The target is a bacterial DUF5615 domain-containing protein.

Target sequence: MVAFLIDEDMPRSTARVLREAGYAAEDVRDVGLRGHSDADVFAYAQEHSFTVITADLGFANPLTYPLGSHAGIVVVRVPNEVSVARLNDELARALEELRNEELAGLLVIVEPGRMRIRRPPGPFIG

Starting minibinder sequence: MAKIRRRIVKKKLEPESPEHKKIAEEYERLLKEEDEESGADVEYVEYEPPYVEPSYIRLIKKLVPELREEARERRRQ

In silico complex, binder last:
Amino acid sequence: MVAFLIDEDMPRSTARVLREAGYAAEDVRDVGLRGHSDADVFAYAQEHSFTVITADLGFANPLTYPLGSHAGIVVVRVPNEVSVARLNDELARALEELRNEELAGLLVIVEPGRMRIRRPPGPFIG
Amino acid sequence: MAKIRRRIVKKKLEPESPEHKKIAEEYERLLKEEDEESGADVEYVEYEPPYVEPSYIRLIKKLVPELREEARERRRQ
Repeated sequence: MVAFLIDEDMPRSTARVLREAGYAAEDVRDVGLRGHSDADVFAYAQEHSFTVITADLGFANPLTYPLGSHAGIVVVRVPNEVSVARLNDELARALEELRNEELAGLLVIVEPGRMRIRRPPGPFIG
Repeated sequence: MAKIRRRIVKKKLEPESPEHKKIAEEYERLLKEEDEESGADVEYVEYEPPYVEPSYIRLIKKLVPELREEARERRRQ
């Protein structure tokens, strides 16, 4: 079962909405990480095998967060004018499509009307 | 090994005008460029937008300049 760590740049309601949809989710503000750096948030997620959910595109940087090295990262890329309810709906929709997916090592980018799943390339051709 | 695959959960809505079509095509091009440069295997999962097409186009119009700037930054490196 996947457990999510919700970064501070996400709405306060997002963890609750995901928990109501049946996911295990914790907000960084509830685990003593309010105001902490991305590095601190990532280290906590690594320690607990949490998939990070964030609106910070810095988490998509493969030099900092290599594919295959983490318990999963979900980046939400929507314009700031999108309502909290709409953002939560887009995220929940994406996670429902991922319900049978192992998120460890994957980067998922959630955008209006789609998500893009980045996976480490396969080791062999043939 | 880097591949882009698409899975469509529901039929996409088509752009309403030639101008909106150009914006949508530019968005698609920028996303494909971003993913091809990543070196990752990439799967696109696309859904029917939950709202009328003009709202979708308005949202992606705000993302296109950010994607263009990010593409320029990658090429400077």

All structures here are computed models, and the binding outcomes drawn from them are predictions, not measurements.

With the starting binder as the reference, what happens on mutating Leu31 to Ile and Glu43 to Pro?

Result: The pair is predicted to be very harmful, and no reliable complex emerges. Leu31 had rested against target Arg114 and Arg116, while Glu43 formed a salt bridge with target Arg119 and paired its backbone with Ile117. Proline lacks an amide hydrogen and may break that pairing, though neither mutation is tested alone.

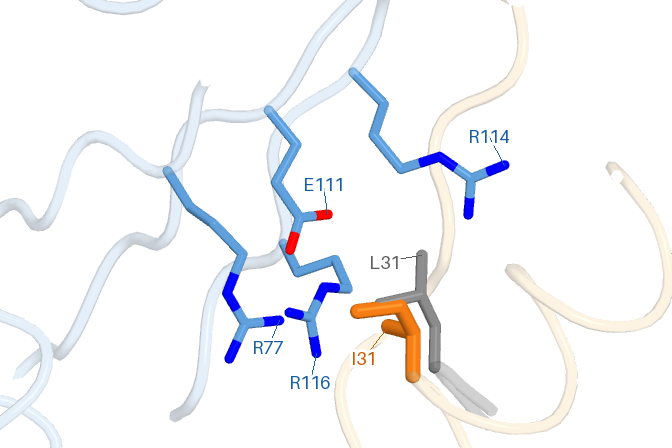
Leu31 to Ile, overlaid on the reference pose near target Arg114 and Arg116, with the old side chain gray, the new one orange and target residues blue. Only one of the repeated predictions is pictured each time, with dashes for its possible hydrogen bonds; the description keeps to bonds found in a majority of the models.

What about Tyr51 to Arg, Leu59 to Asn and Glu70 to Asp?

Result: These are predicted to be harmless but no improvement, so the reference stays. Binder position 51 lets go of target Arg86, and Asn59 keeps target Pro79 and Pro112 while losing Glu81 and Val82. The shorter Asp70 still bridges to target Arg77, and new contacts elsewhere may offset the losses.

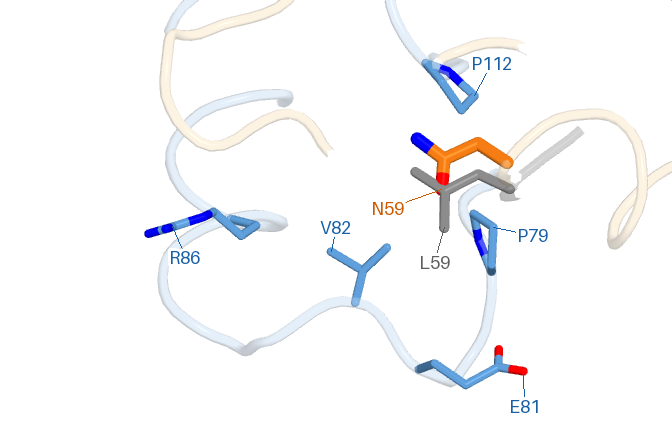
Leu59 to Asn, with target Pro79, Glu81, Val82 and Pro112.

How does the binder take Val9 to Ser with Ser38 to Phe?

Result: This candidate is expected to be a much weaker binder and cannot be placed with confidence. Val9 had touched target Glu97, and Ser38 target Arg118. A bulky ring may not fit at position 38, or the valine may be missed.

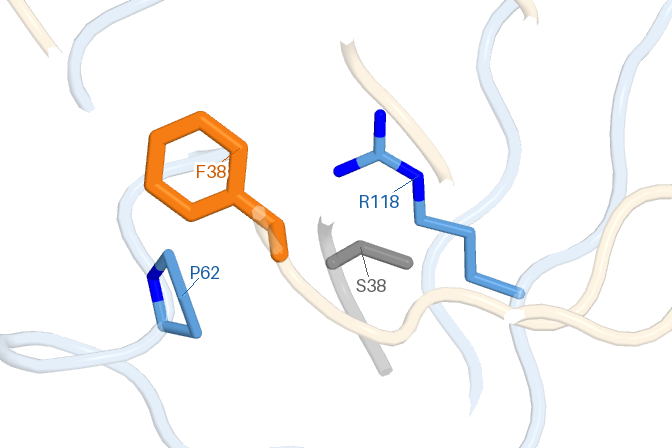
Ser38 to Phe, overlaid on the reference pose near target Pro62 and Arg118.

What follows from Asp41 to Glu, Pro50 to Phe and Pro54 to Glu?

Result: Together they are predicted to boost binding, and this becomes the reference. Where Pro50 only grazed the target, Phe50 lies against its helix at Arg86, Asp89, Glu90 and Arg93, and binder Tyr51 gains a hydrogen bond to that Glu90. Glu41 keeps the backbone bond to target Arg119 but leaves Pro121, and Glu54 makes no lasting contact. The ring's packing is a plausible cause, though it is not isolated.

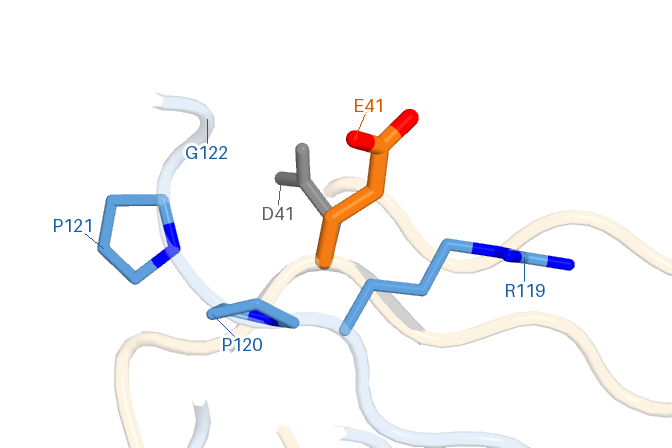
Asp41 to Glu, with target Arg119, Pro120 and Pro121.

What does Arg6 to His do on its own?

Result: It is predicted to diminish binding and is dropped. Binder Arg6 sat near the similarly charged target Arg114, whereas histidine has no regular partner. Removing a repulsion would ordinarily help, so the contacts do not explain this.

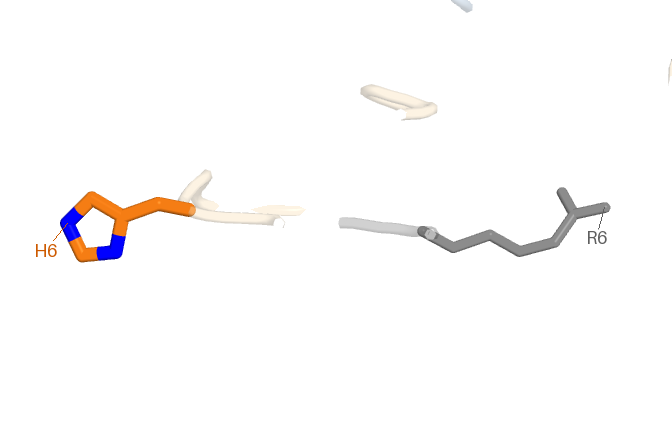
Arg6 to His, with the old binder overlaid on the new pose and no target residue close enough to draw.

Where do Leu31 to Asn and Tyr47 to Phe lead?

Result: A weaker binder is expected, and the reference holds. Asn31 hydrogen-bonds to target Arg116 but no longer covers Arg114. Phe47 spreads onto target Ala94, Glu97 and Met115, yet loses tyrosine's hydrogen bond to the Arg114 backbone. Either loss could outweigh the added contacts.

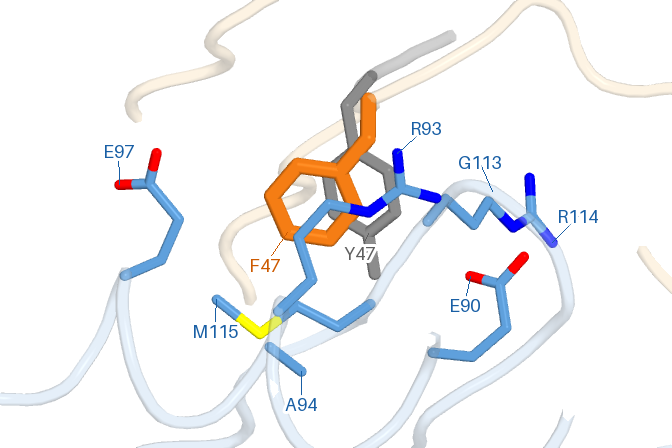
Tyr47 to Phe, with target Arg93, Ala94, Glu97, Gly113, Arg114 and Met115.

How do Tyr44 to Gln and Glu70 to Tyr fare?

Result: They are predicted to diminish binding sharply and are discarded. Gln44 still lies along target Arg114 and Arg116, but without an aromatic face for their positive charges. Tyr70 trades the salt bridge to target Arg77 for contact with Leu57, and the binder shifts position. Either mutation may be responsible.

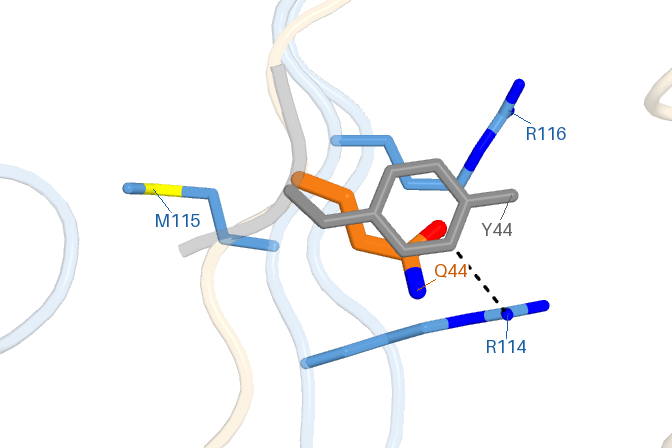
Tyr44 to Gln, with target Arg114, Met115 and Arg116.

What if the mutations are Asp35 to Ser and Phe50 to Leu?

Result: The combination is predicted to be very harmful, so neither is kept. Ser35 gives up the salt bridges to target Arg116 and Arg118, and the smaller Leu50 no longer reaches target Asp89. Losing an acid among these arginines seems costly, but its share cannot be separated.

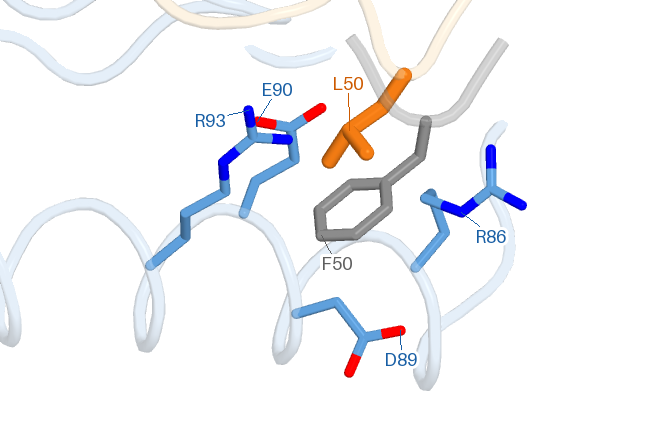
Phe50 to Leu, with target Arg86, Asp89, Glu90 and Arg93.

What comes of Ser55 to Thr?

Result: This mutation is predicted to be helpful and joins the reference. Neither residue holds on to the target, so any effect is presumably indirect. Around target Arg77, binder Glu66 and Leu67 gain contacts while Glu34 and Leu63 lose them, suggesting that the binder's second helix settles differently.

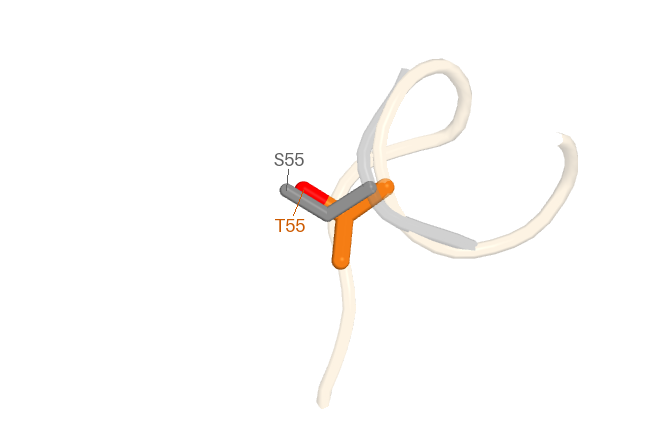
Ser55 to Thr, with no target residue close enough to draw.

And Glu16 to Lys together with Val52 to Ser?

Result: The candidate is expected to be a stronger binder and becomes the reference. Both positions lie in binder loops, without persistent target contact before or after. The contacts offer no explanation.

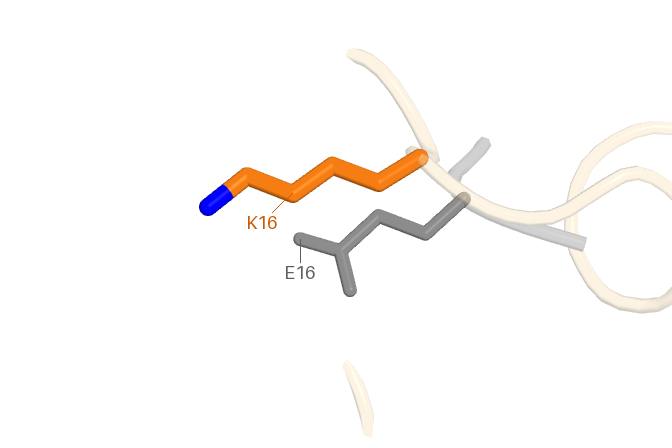
Glu16 to Lys, with no target residue nearby.

What is the effect of Pro15 to Ile plus Ile60 to Leu?

Result: Predicted binding is essentially unchanged, and the reference stays. Neither the binder's loop position 15 nor its helical position 60 engages the target in either form.

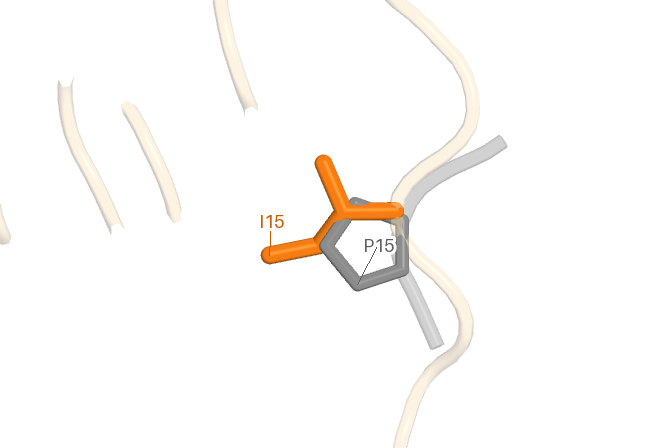
Pro15 to Ile in the double mutant, with no target residue nearby.

What about Pro15 to Ile alone?

Result: It is predicted to be harmless, again without target contact, and is not adopted. The previous pair therefore probably hid no large opposing effects.

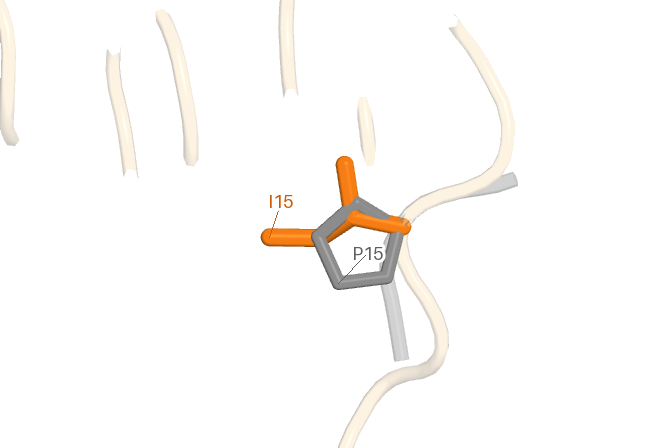
Pro15 to Ile alone, with no target residue nearby.

How does a candidate with Tyr27 to Phe, Leu31 to Phe and Glu70 to Ile compare?

Result: It is expected to be a far weaker binder, has no dependable placement, and is set aside. Phe27 lacks the hydroxyl for bonding to target Glu111, Ile70 cannot form a salt bridge with target Arg77, and Phe31 may crowd target Arg114 and Arg116. Any of these could contribute.

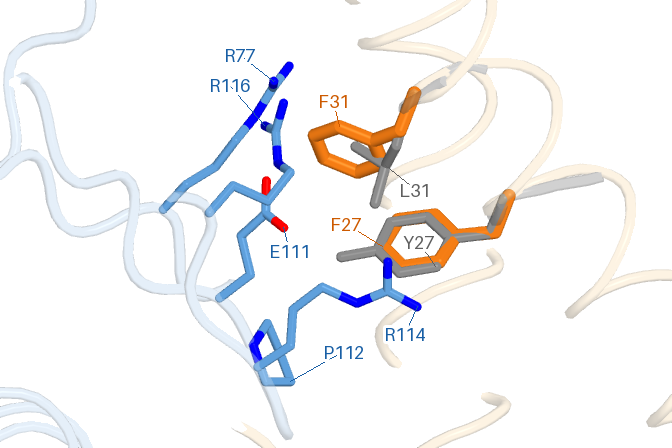
Leu31 to Phe and Tyr27 to Phe, overlaid on the reference pose near target Glu111, Arg114 and Arg116.

What happens with Lys32 to Leu?

Result: The mutation is predicted to be neutral and is not carried forward. This position in the binder's first helix stays clear of the target, although binder Tyr27 loses its hydrogen bond to target Glu111.

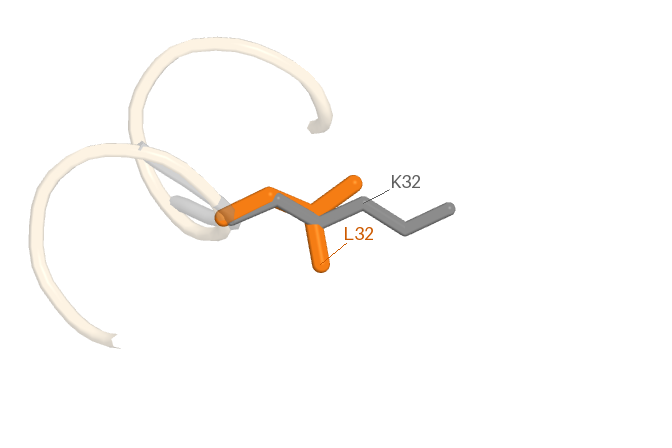
Lys32 to Leu, with no target residue nearby.

How about Glu66 to Gln?

Result: It is predicted to be harmless, leaving the reference in place. Glu66 only brushes target Arg77 in the reference, and Gln66 brushes Arg77 and Leu57. Binder Tyr27 again loses its hydrogen bond, which suggests that bond is dispensable.

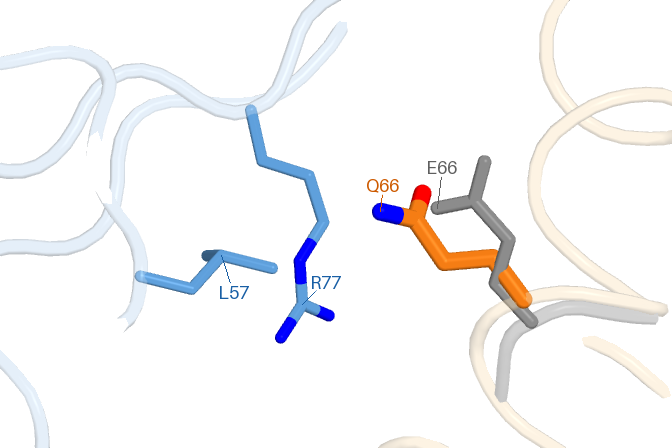
Glu66 to Gln, with target Leu57 and Arg77.

What do Glu28 to Gln, Glu43 to Gln and Tyr56 to Gln do together?

Result: They are predicted to diminish binding greatly and are dropped. Gln28 and Gln43 replace salt bridges with hydrogen bonds to target Arg114 and Arg119, respectively. Gln56 still touches target Pro112 and now bonds to its backbone. Neutral amides may be poor substitutes for acids here, though the missing ring could also matter.

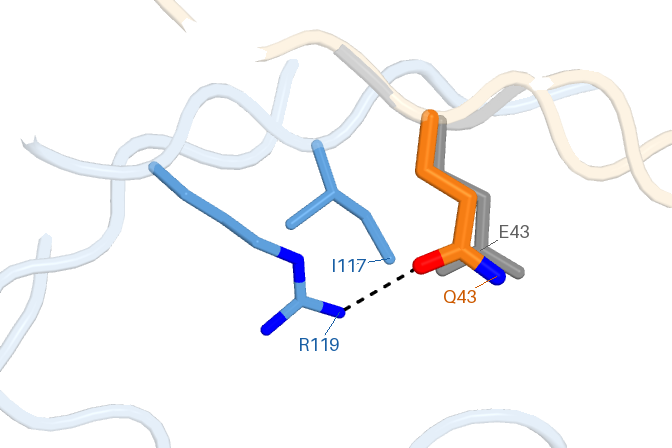
Glu43 to Gln, with target Ile117 and Arg119.

What does Phe50 to Trp bring?

Result: It is predicted to be harmful, so phenylalanine stays. Trp50 reaches target Val82 and hydrogen-bonds to Glu90 but leaves Asp89 and Arg93, while binder Tyr51 comes off target Arg86. The larger ring seems to fit this helix less well.

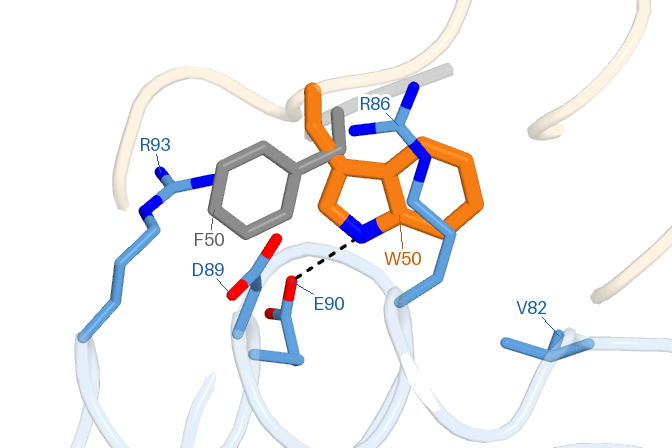
Phe50 to Trp, with target Val82, Arg86, Asp89, Glu90 and Arg93.

The best design overall carries Glu16 to Lys, Asp41 to Glu, Pro50 to Phe, Val52 to Ser, Pro54 to Glu and Ser55 to Thr. It is expected to be a much stronger binder than the start, and its interface is modelled with confidence.

Final sequence: MAKIRRRIVKKKLEPKSPEHKKIAEEYERLLKEEDEESGAEVEYVEYEPFYSEETYIRLIKKLVPELREEARERRRQ

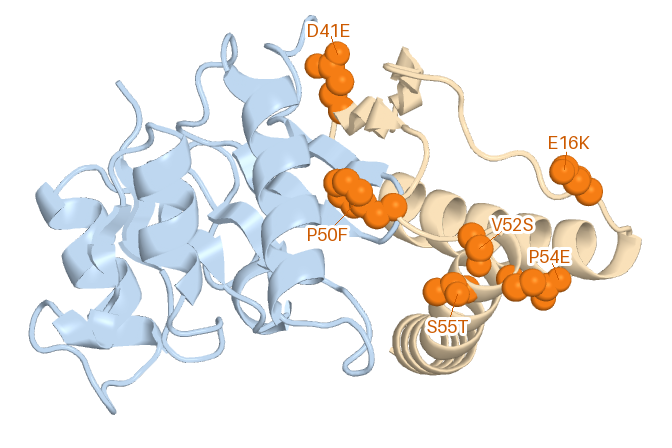
The final complex, with the target pale blue, the binder pale orange and side chains that differ from the start as orange spheres.

So what does this target want? The predictions favor a binder whose backbone at positions 41, 43, 45 and 47 pairs with target Arg119, Ile117, Met115 and Gly113. They favor acids at binder positions 28, 34, 35, 43, 46 and 70 facing the target's arginines, with binder Leu31 and Tyr44 lying against target Arg114 and Arg116. Binder Tyr47, Phe50 and Tyr51 cover the neighbouring target helix, with phenylalanine preferred over tryptophan at 50. Binder Tyr56, Leu59 and Leu63 meet target Pro112, though positions 51 and 59 appear tolerant of change.

The predictions argue against proline in the pairing strand, neutralizing the bridging acids, adding bulk at binder position 38 and replacing Leu31, although these warnings all rest on combined mutations. They also favor binder Arg6 over histidine and Thr55 over serine, for reasons that direct contacts do not reveal.